A binder for the conjugal transfer protein TraK of Gammaproteobacteria faces a mixed chemical surface. The site presents nonpolar and aromatic side chains on β-strands, backbone groups available for hydrogen bonding, and charged residues close by. The problem was to complement all three with an 82-residue minibinder.

Target sequence: MRQGSVPGEYQSVPVTSEVLQVPAGLRATADRVWVGHHLKVVRYSLDNVSLSARMVRESDFWQPGTRAVMFSTPAGLLTAGGRMQIWVTTSDEGVKR

Starting binder: SRRELREFARAMAEALEASRPDVSGETVRFVILRPPADAADLDGVEMDIEVGGYLVSVEAEYDPERNTLIVDLSFTALEDLN

Backbone model:
Amino acid sequence: MRQGSVPGEYQSVPVTSEVLQVPAGLRATADRVWVGHHLKVVRYSLDNVSLSARMVRESDFWQPGTRAVMFSTPAGLLTAGGRMQIWVTTSDEGVKR
Amino acid sequence: SRRELREFARAMAEALEASRPDVSGETVRFVILRPPADAADLDGVEMDIEVGGYLVSVEAEYDPERNTLIVDLSFTALEDLN
């Protein structure tokens, strides 16, 4: 069993100024950040601040540097006034676009 | 790219483990957007990693219509394995 030689151990760091562009009617607030060698994961609380249900896809949260997205609910449905968590993974290594 | 899949899986597993006190028996999904051109070779790939007291089984499926790699993580507490 290989122990202690695995790279990429992630550390939780304080949230400072994480901004996520989101579709109209939604609001994202970062609440946790994990940082490793090549990747950073930020958890956002995603609020539907509109009066109607919204369907979201992982690609709705893509911006340069984004590598992966995870939703707390697989359906991607966010009821009016509802909240879910999303995790967005970005790469600091990727200077290319 | 298999190494990159392992790195993504570890990152998400650590974030989930830190966010929830008991993920044992859970299966969660994340989506890699615009993966490298060879991502189709990862379709059907399975691997195991160890994260924070869990064995995490990783299964990947490539969606060619969306150009996404869909990844399922299944958590089993190491103490439940014996």
């Amino acid at each position: 069993m290989r122990q202690g030689s695995v790279p990429g151990e992630y550390q939780s760091v304080p949230v400072t100024s994480e901004v996520l562009q989101v579709p109209a009617g939604l609001r994202a607030t970062a609440d946790r950040v994990w940082v490793g060698h090549h990747l950073k994961v930020v958890r956002y609380s995603l609020d539907n601040v509109s009066l109607s249900a919204r369907m979201v896809r992982e690609s709705d949260f893509w911006q340069p540097g984004t590598r992966a997205v995870m939703f707390s609910t697989p359906a991607g449905l966010l009821t009016a006034g509802g909240r879910m968590q999303i995790w967005v993974t970005t790469s600091d290594e990727g200077v290319k676009r | 790219s298999r190494r990159e899949l392992r790195e993504f899986a570890r990152a998400m597993a650590e974030a989930l483990e830190a966010s929830r006190p008991d993920v044992s028996g859970e299966t969660v999904r994340f989506v890699i957007l615009r993966p490298p051109a060879d991502a189709a070779d990862l379709d059907g790939v399975e691997m195991d990693i160890e994260v924070g007291g869990y064995l995490v089984s990783v299964e990947a499926e490539y969606d060619p219509e969306r150009n996404t790699l869909i990844v399922d993580l299944s958590f089993t507490a190491l103490e439940d394995l014996n």

The starting binder laid its first helix across target residues Y10, W34, L39, M70 and W87, while its first strand and the following loop paired with the backbone of target R67 and V69. Each candidate was compared with the parent, the best design up to that point. All structures and outcomes here are computational: they were predicted, not measured in an assay.

## Candidate 1: V31R

The substitution V31R was strongly disfavored by the calculation. In the parent, this strand valine rested against target E58 and formed a backbone hydrogen bond with target V69. Arginine might seem a natural partner for the glutamate, but the candidate could not be placed reliably on TraK. A compact, β-branched side chain may have been needed to support the strand pairing.

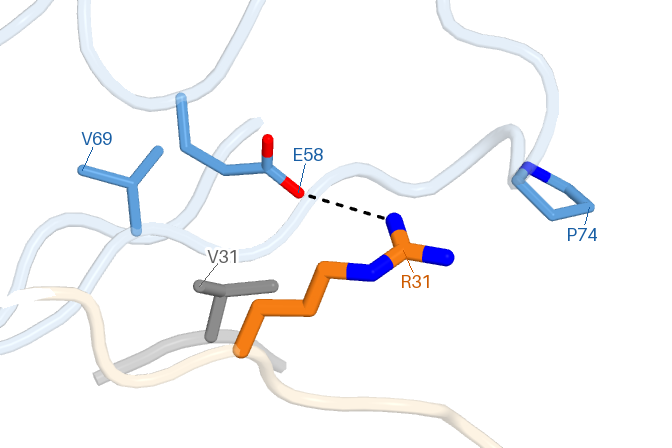
V31R near target E58, V69 and P74, with the old side chain in gray, the new one in orange and target residues in blue. Here and below, any dashes link polar atoms that lie close in one sampled model; the text goes by what most predictions agree on, which may be fewer bonds.

## Candidate 2: F30D/R66L

The pair F30D/R66L ranked far lower than the parent. Binder F30 had covered target A68 and M70 from the strand, whereas binder R66, in a loop, lay near the like charge of target R57. No dependable model of the complex emerged. Placing a carboxylate on a nonpolar patch plausibly outweighed any relief of repulsion, although the two effects were not separated.

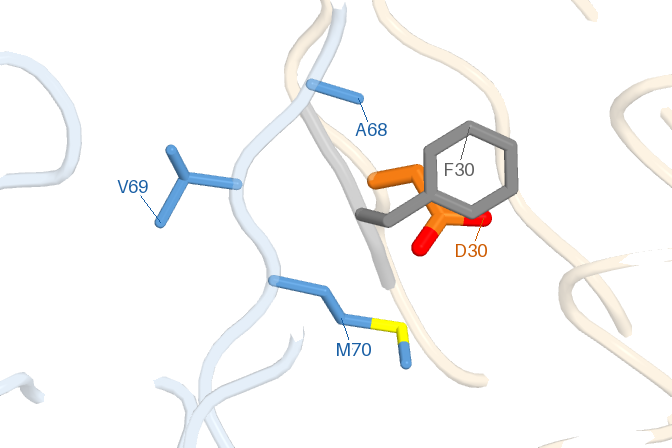
F30D beside target A68, V69 and M70.

## Candidate 3: I32L

I32L was predicted to destabilize the complex greatly. The parent's strand isoleucine only grazed target R67 and A68, yet its isomer left the binding arrangement uncertain. Such light contacts did not explain the result. Isoleucine branches at the β-carbon and favors an extended backbone more than leucine does, so its role may have been to shape the binder itself.

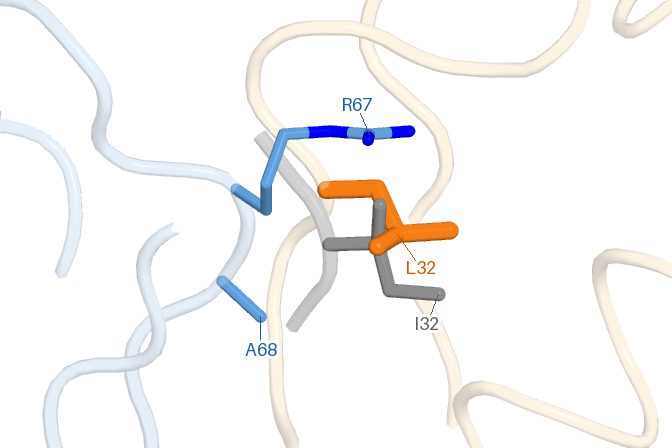
I32L next to target R67 and A68.

## Candidate 4: E14A

With E14A, the binder ranked higher. The helix glutamate had lain against target Y10 and hydrogen-bonded to its backbone, while alanine made only glancing contact with target V6 and Y10. Elsewhere, binder M12 reached target V69 and binder S19 gained a hydrogen bond to target W87, although binder E7 drew away from target L39. Alanine's high helix propensity and a better-seated helix may have repaid the lost bond. This candidate became the parent.

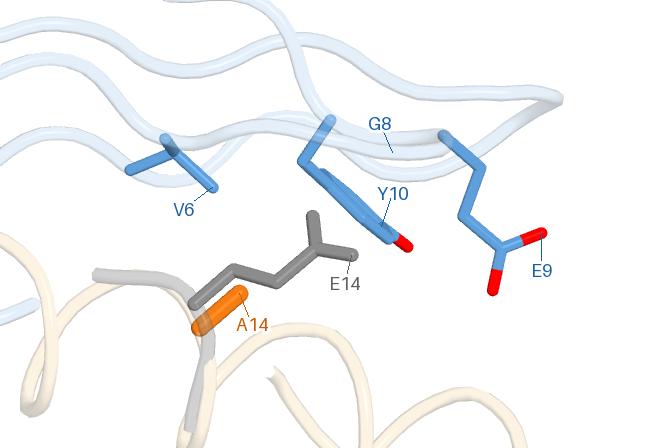
E14A with target V6, G8, E9 and Y10.

## Candidate 5: I32E

The calculation disfavored I32E. The new strand glutamate formed a salt bridge with target R67, and binder E4 gained bridges to target R67 and R97. Binder M12, however, exchanged target A68 and V69 for V41. Exposed ion pairs compete with water, and these apparently could not make up for the loss of isoleucine and the altered nonpolar packing.

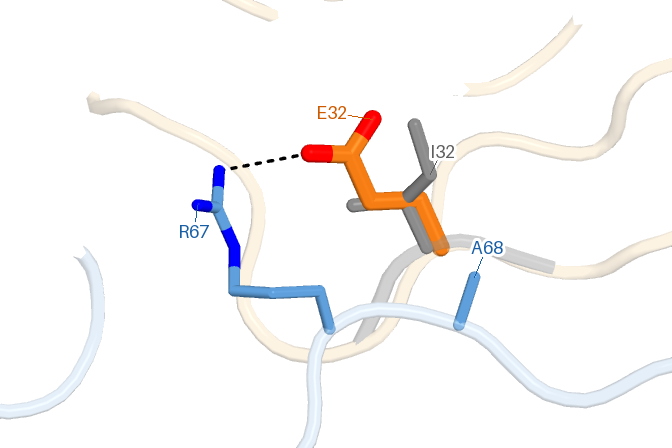
I32E alongside target R67 and A68.

## Candidate 6: R34M

R34M left the ranking essentially unchanged and was not kept. The loop arginine had leaned on target W62, whereas methionine found no lasting partner. Binder E4 gained a salt bridge to target R67 and binder R20 a hydrogen bond to the backbone of target S72, but binder A15, L16 and F30 each gave up some nonpolar contact. The arginine thus seemed to offer little net benefit.

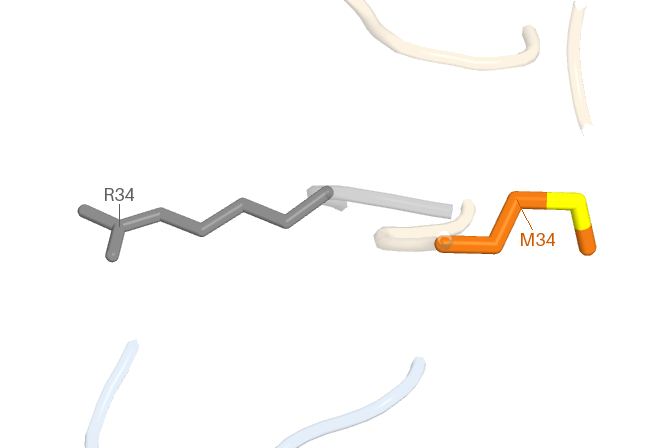
R34M, with the old binder laid onto the new pose and no target residue near enough to be drawn.

## Candidate 7: A15E

The A15E candidate ranked lower. In the parent helix, alanine fitted against target W34 and V41. Glutamate kept both contacts and added a hydrogen bond to that tryptophan, but binder M12 lost its hold on target A68, V69 and W87. Accommodating a longer, charged side chain probably disturbed packing one helical turn away.

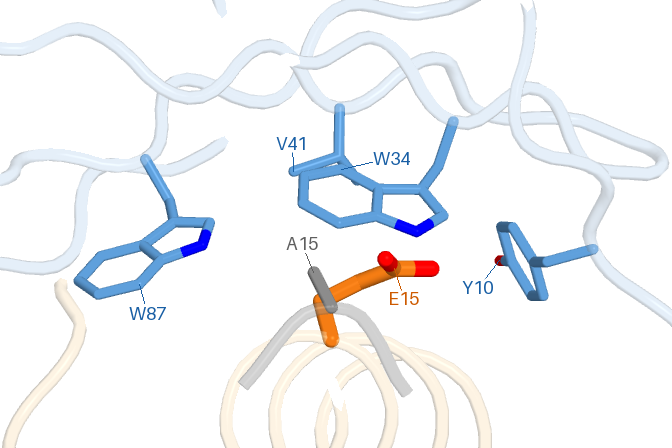
A15E among target Y10, W34, V41 and W87.

## Candidate 8: A11L

A11L was neither favored nor disfavored, and the parent was retained. Leucine extended this helix position's reach from target Y10 to L39 and V41 as well. In exchange, binder A15 parted from target V41, binder L16 left target M70, and binder S19 lost its hydrogen bond to target W87. The extra bulk appeared to redistribute contact along the helix without improving the overall fit.

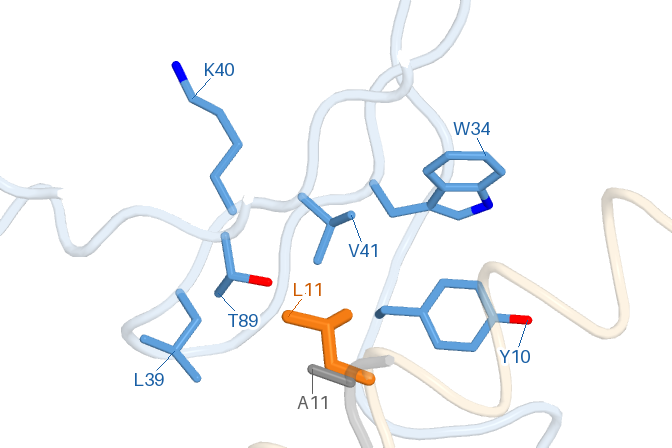
A11L surrounded by target Y10, W34, L39, K40, V41 and T89.

## Candidate 9: F30W

The substitution F30W was predicted to destabilize the complex. From the strand, tryptophan covered target A68 and M70 as phenylalanine had, and also reached target V69 and W87. Despite some gains elsewhere, binder F8 lost contact with target R67 and T89, and binder M12 with target A68. The larger ring may have crowded the helix residues that shared this patch.

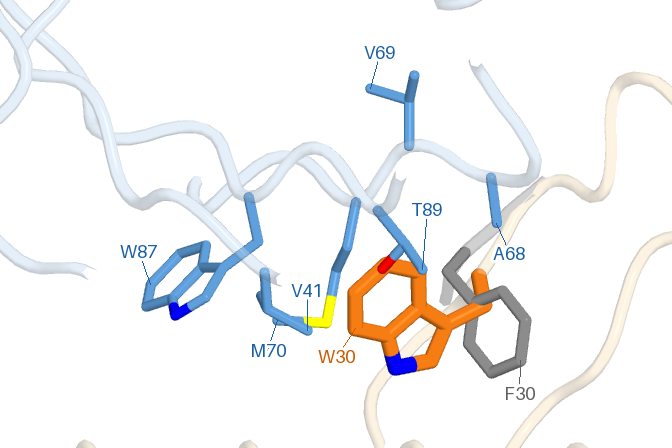
F30W with target V41, A68, V69, M70, W87 and T89.

## Candidate 10: I32D

I32D ranked far below the parent. Isoleucine's slight contacts with target R67 and A68 gave way to a complex too uncertain to interpret. Aspartate is a poor strand former, and leucine and glutamate had also been disfavored here. Together, these results suggested that isoleucine's shape and strand preference mattered more than a charge complementary to the target's arginine.

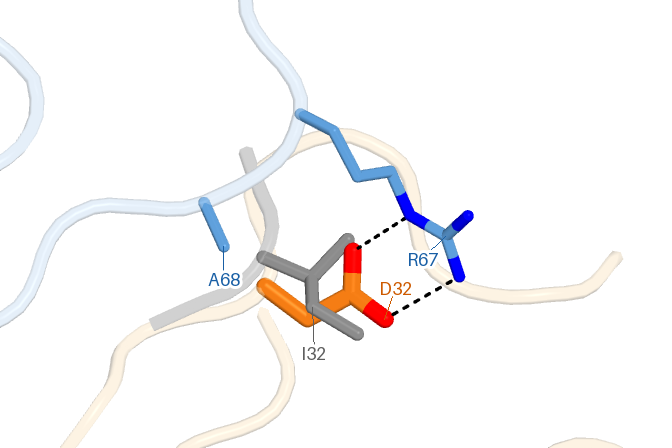
I32D close to target R67 and A68.

## Candidate 11: F8H/A15K

The helix substitutions F8H/A15K ranked about level with the parent and were not carried forward. Histidine kept phenylalanine's contacts with target L39 and T89, adding a hydrogen bond to the latter, but gave up target R67 and A68. Lysine lay along target Y10 and W34, where alanine had met W34 and V41. Binder M12 lost target A68, V69 and W87. The new interactions may have offset these losses, but neither substitution could be called neutral on its own.

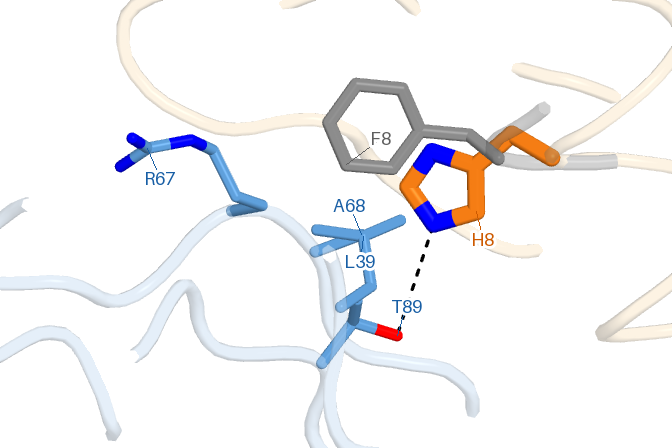
F8H facing target L39, R67, A68 and T89.

## Candidate 12: A14Y/A15Y

A14Y/A15Y was disfavored by the calculation. Both helix tyrosines touched more of TraK than the alanines had: binder Y14 met target G8 and Y10, while binder Y15 spread over target Y10, W34, V41 and W87 and hydrogen-bonded to the last. Binder M12, meanwhile, traded target A68, V69 and M70 for T89. One or both rings may have propped the helix away from its former seat.

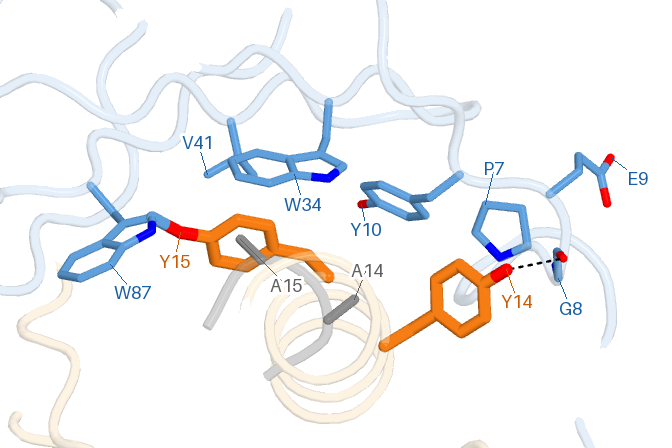
A14Y/A15Y near target residues including G8, Y10, W34, V41 and W87.

## Candidate 13: R34E

The charge reversal R34E ranked far higher. Where arginine had simply rested on target W62, the loop glutamate also hydrogen-bonded to it and lay against target R67. Its backbone formed hydrogen bonds with that arginine too, extending the pairing between the chains. Binder A11 gained contact with target L39, and binder I32 with target A68.

Since methionine had made no difference, removing the positive charge was probably not sufficient. The gain more likely came from an acidic hydrogen-bond acceptor suited to a neighboring indole NH and a basic side chain. R34E joined E14A in the parent.

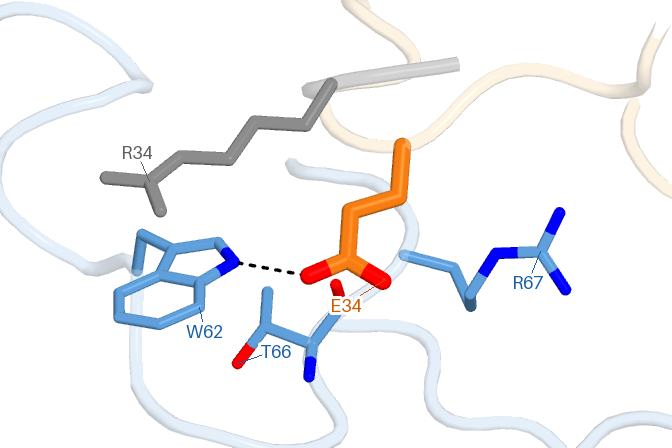
R34E beside target W62, T66 and R67.

## Candidate 14: R10V/A18G

Together, R10V/A18G were predicted to stabilize the complex. Binder R10 had only brushed target E9 and Y10, whereas valine settled against the tyrosine. Farther along the helix, glycine gave up alanine's contact with target W34, and its backbone accepted a hydrogen bond from target R32. Binder I32 eased away from target A68. Either new interaction might have supplied the benefit, and both substitutions passed into the parent.

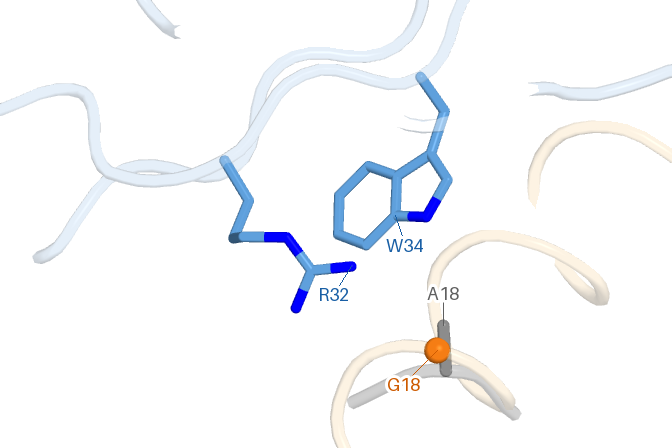
A18G next to target R32 and W34.

## Candidate 15: E7Q

E7Q made no appreciable difference to the ranking and was set aside. Glutamine, like glutamate, only skimmed target Y10, H38 and L39, although binder V10 gained contact with target E9. The charge at this peripheral helix position appeared to matter little.

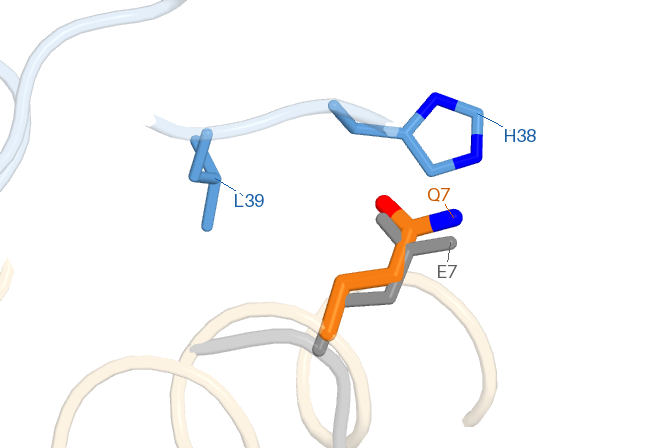
E7Q near target H38 and L39.

## Candidate 16: A15I/G18P

The calculation strongly disfavored A15I/G18P. Isoleucine added target Y10 to alanine's contacts with target W34 and V41, but proline lost the hydrogen bond to target R32 and found no stable replacement. The binder shifted, separating its F8 from target R67 and T89 and its V10 from target Y10. Proline lacks the amide hydrogen used in helical bonding, and isoleucine adds bulk close to the backbone, so either could have displaced the helix.

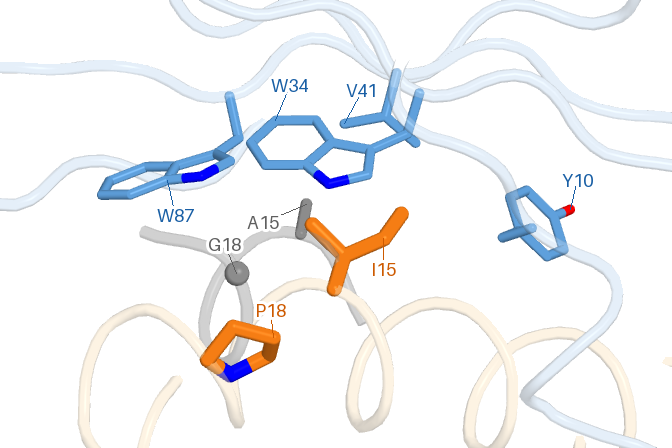
A15I/G18P with target Y10, W34, V41 and W87.

## The final design and the needs of the site

Candidate 14 was the best overall. It carried R10V/E14A/A18G/R34E, ranked far higher than the starting binder, and had a confidently predicted interface.

Final binder: SRRELREFAVAMAAALEGSRPDVSGETVRFVILEPPADAADLDGVEMDIEVGGYLVSVEAEYDPERNTLIVDLSFTALEDLN

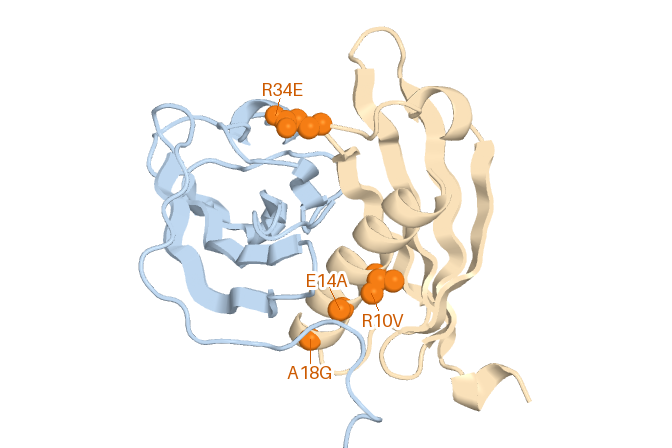
The final complex, with the target in pale blue, the binder in pale orange and side chains that differ from the start as orange spheres.

The predictions favored a nonpolar center in which binder F8, M12, L16, V28 and F30 covered target L39, A68, M70 and W87. Beside it, binder V31, L33 and E34 paired with the backbone of target V69 and R67. The preferred strand kept phenylalanine at position 30 and β-branched residues at 31 and 32. Glutamate at binder position 34, next to target W62 and R67, gave the largest single predicted gain.

Along the binder helix, the calculation favored small residues facing target Y10 and W34: alanine at 14 and 15, with valine at 10 and glycine at 18 as a pair. Binder S19 supplied hydrogen bonds to target R43 and W87, while binder positions 7 and 11 tolerated the changes tried.

The predictions argued against charges at binder positions 31 and 32, a larger ring at 30 and, less certainly because of paired substitutions, aspartate at 30, bulk at 15 or proline at 18. Added salt bridges, hydrogen bonds and aromatic surface brought no predicted benefit when they came at the expense of the packing around binder M12.